Reshaping a nanobody against an XRE family transcriptional regulator

The starting design is a nanobody of 113 residues, modelled against a set of strands and adjoining loops on an XRE family transcriptional regulator from Hyphomicrobiales. Nothing here is measured: the structures are computed, and every statement about binding is inferred from them. Residues are numbered sequentially along each chain, without an antibody numbering scheme.

Target sequence: MSETGQTDSAKTAARAADTLGLRLRQLRQDQEMSIAALAKRSGVPASTISKIENGLLKPSLVNAINLATALDANLGFLLDRTRTRHARYSVVRRNQRGRRSFPEMALVLEDLSSGFVPGLLESRIGTIGPGSHSGEEYMTHPGEELAHVLAGRLTYDIDGSVVEIGQGDSLHFGSDTPHRWYNDGDAPAEVLWVFSDGLSF

Starting design: EVQLVESGGGVVQPGGSLRLSCVASRIGYTLNLMAWYRQTPGNQRDWLATITYSGFTFYADSVKGRFTVSRDNAKNTVYLQMNSLRPEDTALYYCRDLRYDYWGQGTLVTVSS

In the binder's CDR1, Asn32 hydrogen-bonds to target Arg94 and Leu33 lies against target Glu190. Framework Trp47 covers target Pro130 and Pro188, while CDR2 spreads across the strands, with Phe56 and Phe58 at one end. In CDR3, binder Arg99 forms a salt bridge with target Glu190 but also sits near the like charge of target Arg94. Each round alters the best design so far, called the incumbent, and is compared with it.

The first round changes Ser54 to Gln in CDR2, and the prediction points to a loss of affinity. The serine rests against target Arg99 and hydrogen-bonds to target Glu110, whereas the glutamine variant finds no reliable pose. Glutamine can also donate hydrogen bonds, so its extra length may be the difficulty. The starting design stays.

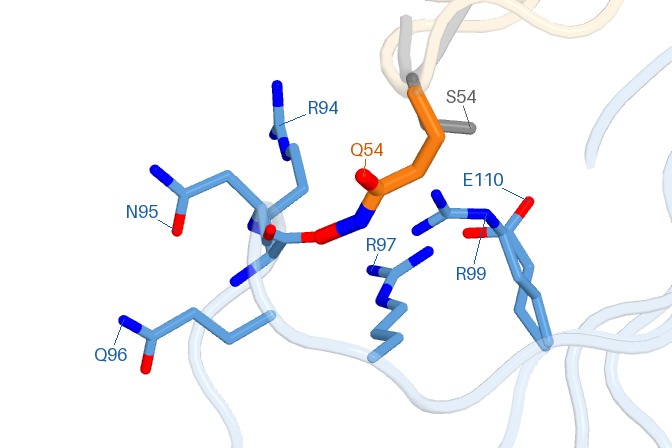
Ser54 to Gln near target Arg94, Arg99 and Glu110, with the old side chain in gray, the new one in orange and target residues in blue. Throughout, dashed lines are the polar contacts of just the one model drawn; the text counts only contacts that most of the models share.

The second round changes Leu31 to Pro in CDR1, and predicted affinity goes up. Neither residue keeps a steady hold on the target, so contacts do not explain the gain. Proline restricts the backbone and may steady the loop in a useful shape. This variant becomes the incumbent.

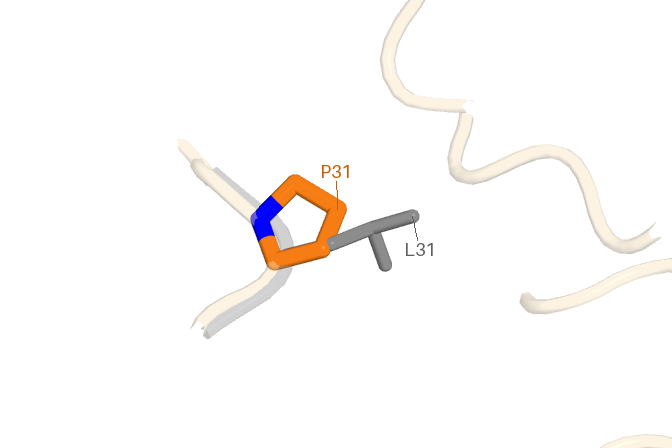
Leu31 to Pro, with no target residue close enough to be drawn.

With Thr30 to Ile in the third round, modelling suggests that the binder retains about the same affinity. Both side chains only graze target Arg94, so exchanging a hydroxyl for more hydrocarbon seems to matter little at this edge of the interface. Thr30 is kept.

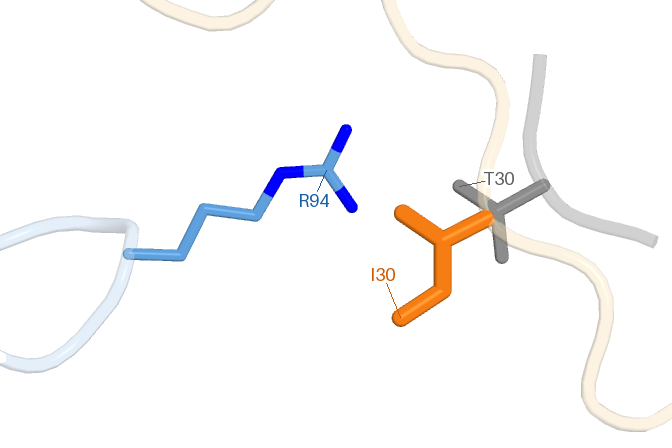
Thr30 to Ile beside target Arg94.

The fourth round combines Thr30 to Ser, Tyr53 to Phe and binder Arg99 to Asn, and the computed result is tighter binding. Ser30 makes a backbone hydrogen bond to target Arg94, and Phe53 lies against that arginine as the tyrosine did. Asn99 gives up contact with target Leu150, keeps the backbone hydrogen bond to Gln167, and replaces the salt bridge to Glu190 with a hydrogen bond. Binder Asn32 now also touches and hydrogen-bonds to Glu190. Neutral amides may serve this glutamate well without bringing positive charge near Arg94, though no single change can be credited. All three are carried forward.

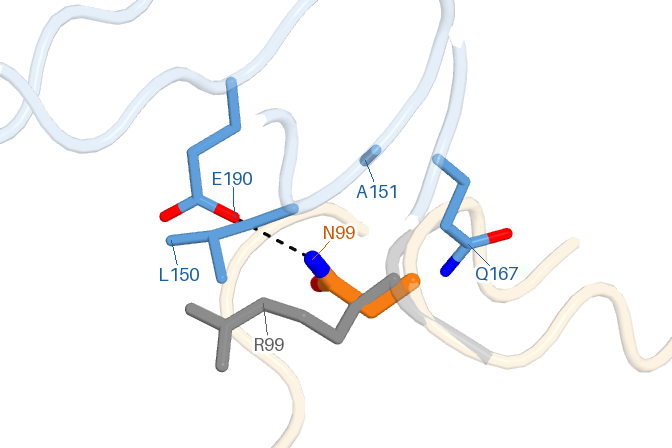
Binder Arg99 to Asn among target Leu150, Ala151, Gln167 and Glu190.

The fifth round pairs Pro31 to Leu with Phe56 to Tyr, and one would expect this variant to bind more weakly than the incumbent. Tyr56 keeps the contacts with target Arg99 and Val108 and adds Ser101, while binder Phe53 reaches target Asn95 and binder Ser54 bonds to target Glu110. CDR1, however, loses its light touch at position 31, the bond from Ser30 to Arg94, and the hold of Asn32 on Glu190. This fits the idea that proline organizes the loop, although the tyrosine may share responsibility. Neither change is kept.

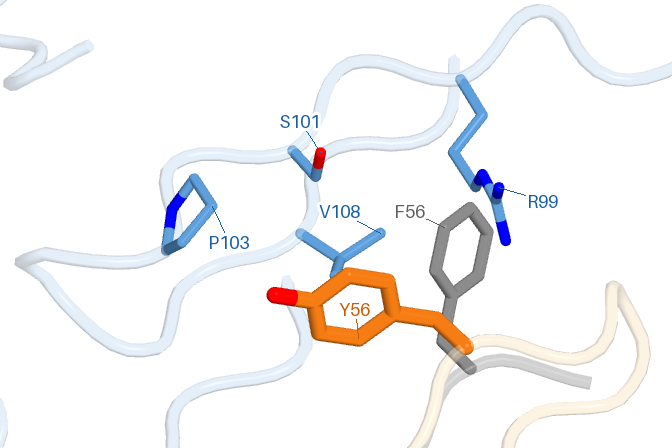
Phe56 to Tyr beside target Arg99, Ser101, Pro103 and Val108.

In the sixth round, Thr50 to Trp, Phe53 to Glu and Asn99 to Phe together bring a large predicted loss of affinity. No dependable pose remains. Tryptophan may be too bulky where threonine meets target Pro188, glutamate removes the ring lying on target Arg94, and the side chain of phenylalanine cannot hydrogen-bond to target Glu190. Any of these could be responsible, and the incumbent stands.

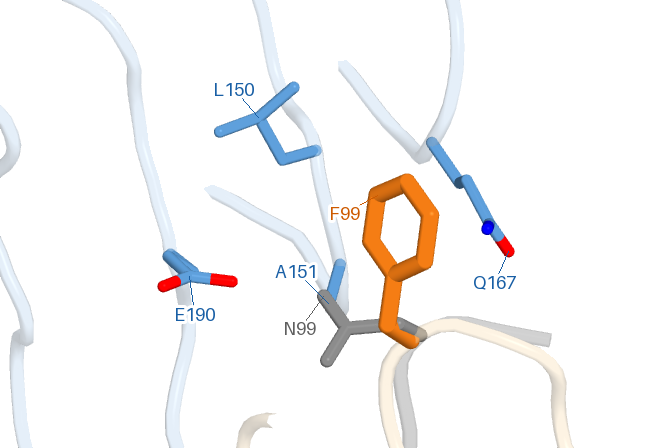
Asn99 to Phe near target Leu150, Ala151, Gln167 and Glu190.

The seventh round makes Ser30 to Asn and Asn32 to Ile, and the model signals a steep drop in affinity. In the incumbent these positions bond to target Arg94 and Glu190 respectively, but the variant cannot be placed with confidence. Isoleucine offers a carboxylate no hydrogen-bond donor, which makes it a plausible, though untested, cause. Both changes are dropped.

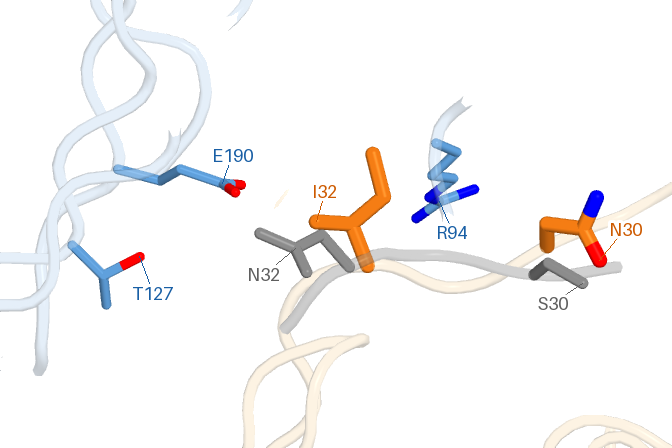
Asn32 to Ile and Ser30 to Asn near target Arg94, Thr127 and Glu190.

The eighth round changes only Phe53 to Leu, and predicted affinity falls sharply. The phenyl ring lies against target Arg94, and with leucine the pose becomes uncertain. A flat aromatic face can associate with an arginine's guanidinium group in a way that a branched aliphatic chain cannot, so hydrophobicity alone appears insufficient. Phe53 stays.

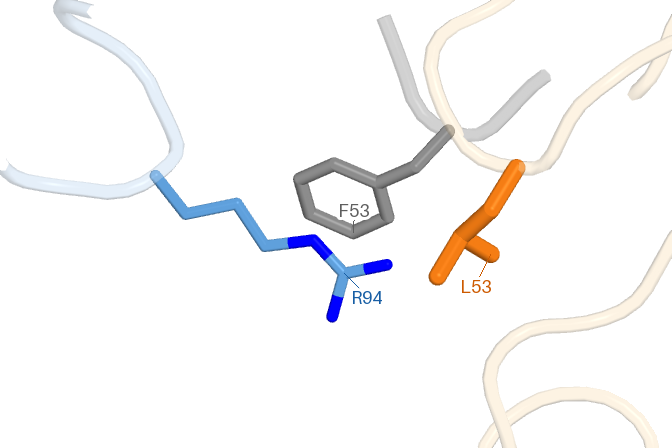
Phe53 to Leu beside target Arg94.

For Phe56 to Trp, in the ninth round, modelling suggests that the binder loses much of its affinity. The indole still touches target Val108 and reaches Ser101, but it leaves target Arg99. The larger ring probably cannot settle where phenylalanine does, and the new contact seems a poor exchange. The change is discarded.

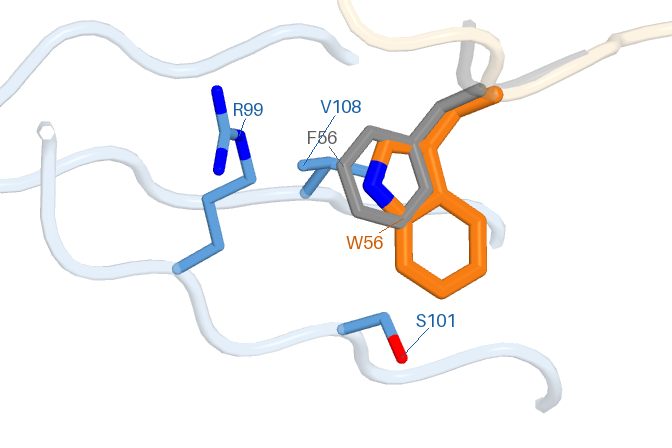
Phe56 to Trp beside target Arg99, Ser101 and Val108.

The tenth round changes Asn32 to Gly, for which the computed binding is far weaker. The hydrogen bond and packing against target Glu190 disappear, leaving only a faint contact with target Arg94. Binder Ser30 also loses its backbone bond to that arginine, which suggests that Asn32 both engages the glutamate and helps hold CDR1 in place. The asparagine is retained.

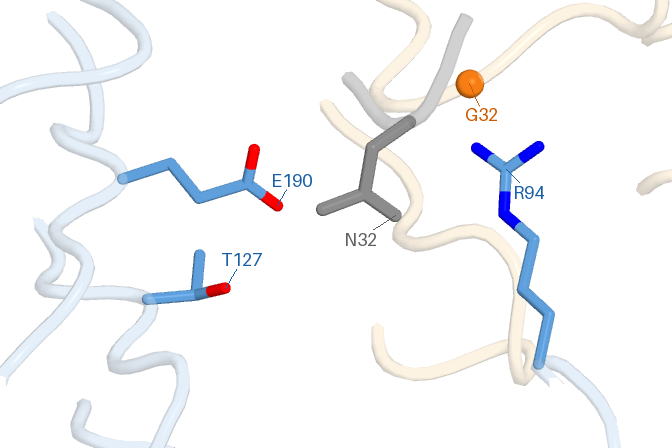
Asn32 to Gly near target Arg94, Thr127 and Glu190.

In the eleventh round, Phe58 to Gln gives a variant expected to bind much more weakly than the incumbent. The CDR2 ring covers target Ala106, Thr127, Gly129 and Pro188, a patch of small, mostly nonpolar residues. With glutamine no convincing pose emerges, presumably because a flexible polar chain covers such a surface poorly. Phe58 remains.

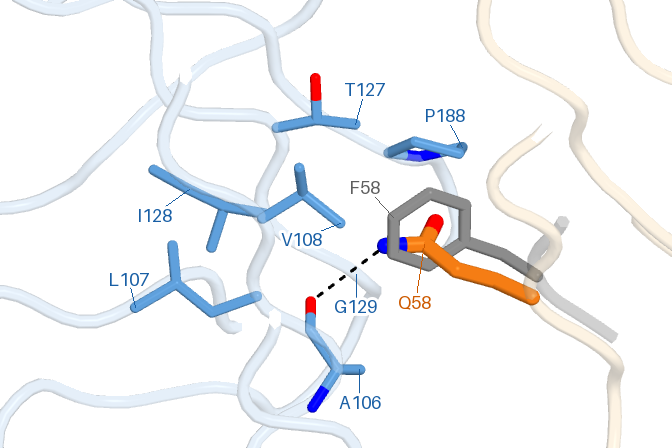
Phe58 to Gln over target Ala106, Thr127, Gly129 and Pro188.

As a result of Thr52 to Glu, in the twelfth round, a great deal of predicted affinity is lost. The threonine only brushes target Thr127, yet the variant has no trustworthy pose. So light a contact hardly explains the loss; more likely, a longer, charged side chain is hard to accommodate here, with target Glu110 nearby. The incumbent is unchanged.

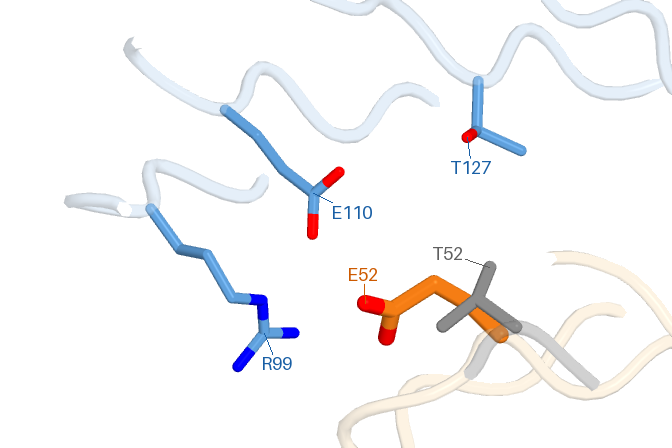
Thr52 to Glu near target Arg99, Glu110 and Thr127.

The thirteenth round joins Asn32 to Gly with Tyr100 to His in CDR3, and the prediction indicates reduced affinity. As before, glycine forfeits the hold on target Glu190, and binder Ser30 loses its bond to target Arg94. His100 lightly touches target Gln167, whereas the tyrosine has no lasting contact. The loss is milder than with glycine alone, so histidine may compensate in part, but neither change is adopted.

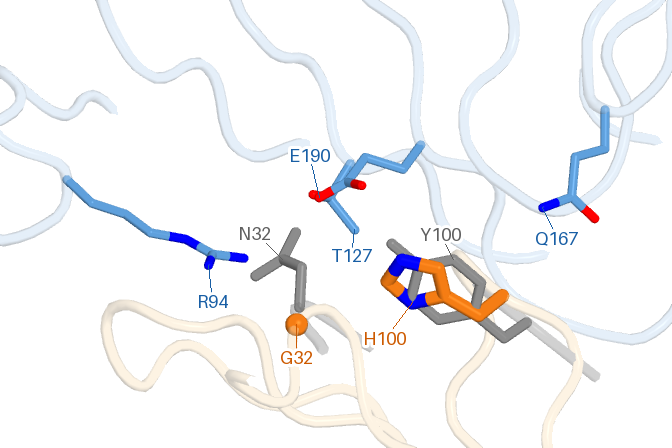
Asn32 to Gly and Tyr100 to His near target Arg94, Thr127, Gln167 and Glu190.

The fourteenth round brings Leu33 to Trp and Phe53 to Asn, and modelled affinity goes far down. The leucine fits against target Thr127 and Glu190, where an indole may be too large, and asparagine again takes the aromatic face away from target Arg94. The pose is unresolved, so the two effects cannot be separated. Both are set aside.

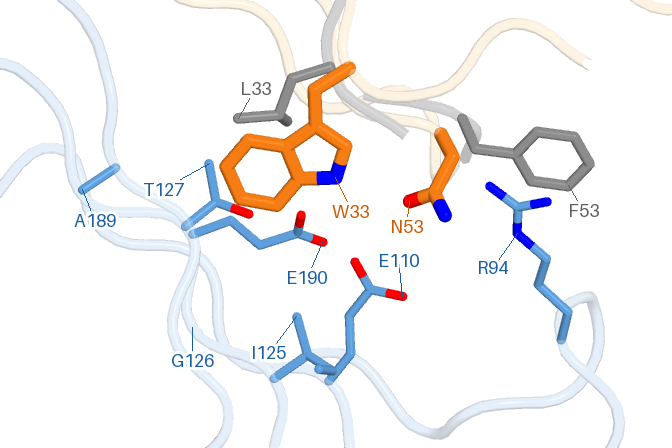
Leu33 to Trp and Phe53 to Asn, laid onto the earlier design's pose, near target Arg94, Thr127 and Glu190.

With Ser30 to Phe, Thr52 to Trp and Phe58 to Tyr in the fifteenth round, modelling suggests a severe loss of affinity. The variant has no reliable placement. Large rings replace small residues beside target Arg94 and Thr127, and a hydroxyl is added over the patch around target Pro188. Crowding is a reasonable guess, but its source is unknown. None of the three is kept.

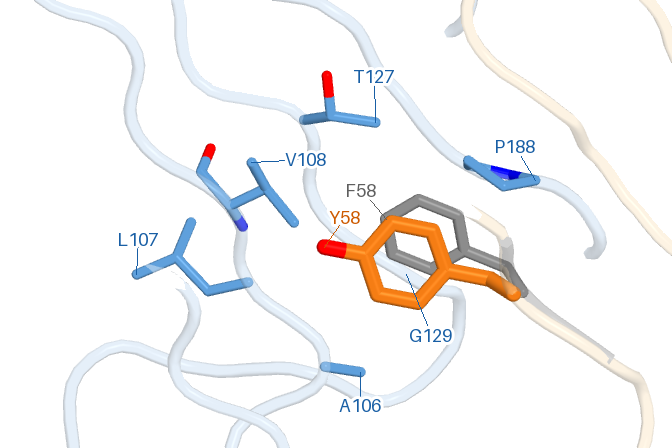
Phe58 to Tyr, laid onto the earlier design's pose, near target Ala106, Thr127, Gly129 and Pro188.

The sixteenth round combines Ser30 to Ile with Leu98 to Met in CDR3, and the computed binding is much tighter. Ile30 preserves the backbone bond to target Arg94. Where leucine only skims target Ala151, Gln167 and Pro188, the unbranched, flexible methionine settles onto Pro188. Binder Phe53 also gains target Asn95, while binder Asn32 packs less on target Glu190 but keeps its hydrogen bond. The earlier neutral result for Ile30 hints that methionine matters more, but that test had a different background. Both changes enter the incumbent.

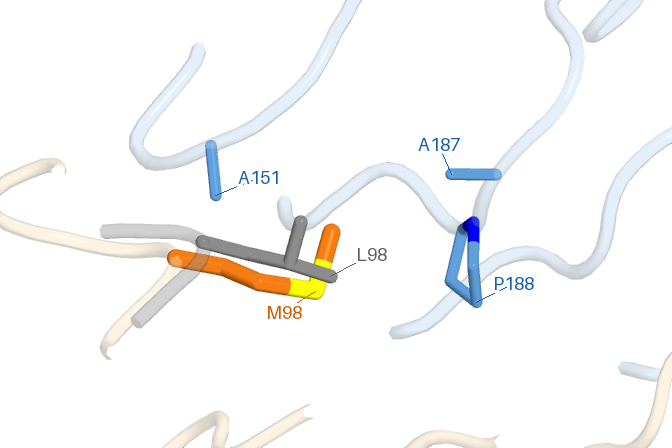
Leu98 to Met beside target Ala151, Ala187 and Pro188.

The seventeenth round makes Phe53 to Leu, Met98 to Leu and Asn99 to Gly, and one would expect far weaker binding. The changes remove the ring on target Arg94 and Asn95, the methionine on Pro188 and the amide that serves Glu190, and no credible pose survives. Leu53 is already damaging alone in the eighth round, so little can be concluded about the other two. The incumbent holds.

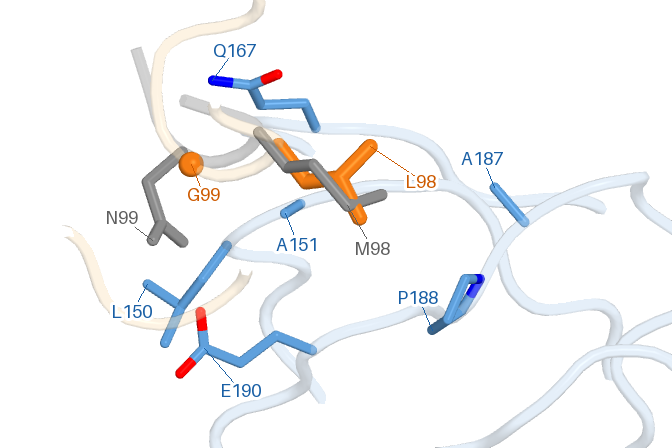
Met98 to Leu and Asn99 to Gly near target Gln167, Pro188 and Glu190.

With Phe53 to Tyr, in the eighteenth round, predicted affinity is essentially neither gained nor lost. Tyrosine lies against target Arg94 and Asn95 just as phenylalanine does, suggesting that the ring matters and the hydroxyl is incidental. Phe53 is kept.

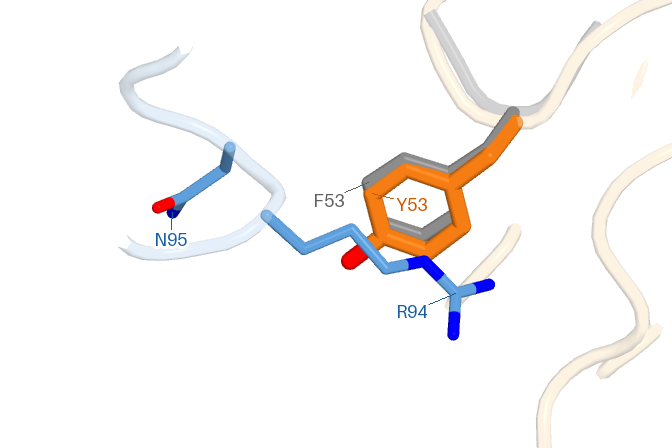
Phe53 to Tyr beside target Arg94 and Asn95.

The best design overall is therefore that of the sixteenth round, carrying Ile30, Pro31, Phe53, Met98 and Asn99. Its interface is modelled with confidence, and it is predicted to bind far more tightly than the starting design.

Final design: EVQLVESGGGVVQPGGSLRLSCVASRIGYIPNLMAWYRQTPGNQRDWLATITFSGFTFYADSVKGRFTVSRDNAKNTVYLQMNSLRPEDTALYYCRDMNYDYWGQGTLVTVSS

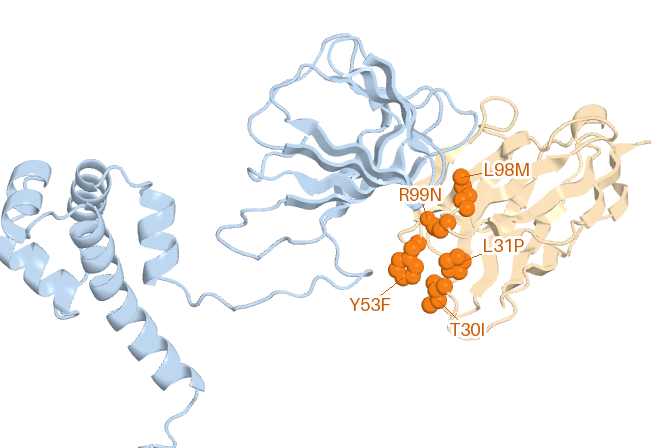
The final complex, with the target in pale blue, the binder in pale orange and the side chains that differ from the start as orange spheres.

For this target, the predictions favor nonpolar cover around its Pro188, supplied by the binder's Trp47, Phe58 and Met98 together with a compact Thr50. They favor an aromatic ring, Phe or Tyr, at binder position 53 against target Arg94 and Asn95, and phenylalanine at position 56 against target Arg99 and Val108. Target Glu190 is well served by hydrogen bonds from binder Asn32 and Asn99, with Leu33 alongside, and the backbone at 99 also engages target Gln167. Proline is preferred at binder position 31, perhaps for the shape it gives CDR1, while position 30 accepts Thr, Ser or Ile.

The predictions disfavor leucine at binder position 53, glutamine at 58, tryptophan at 56, glycine at 32, and longer polar or charged side chains in place of Thr52 and Ser54. Tryptophan at 33, 50 or 52 also looks unpromising, although each appears only alongside other changes.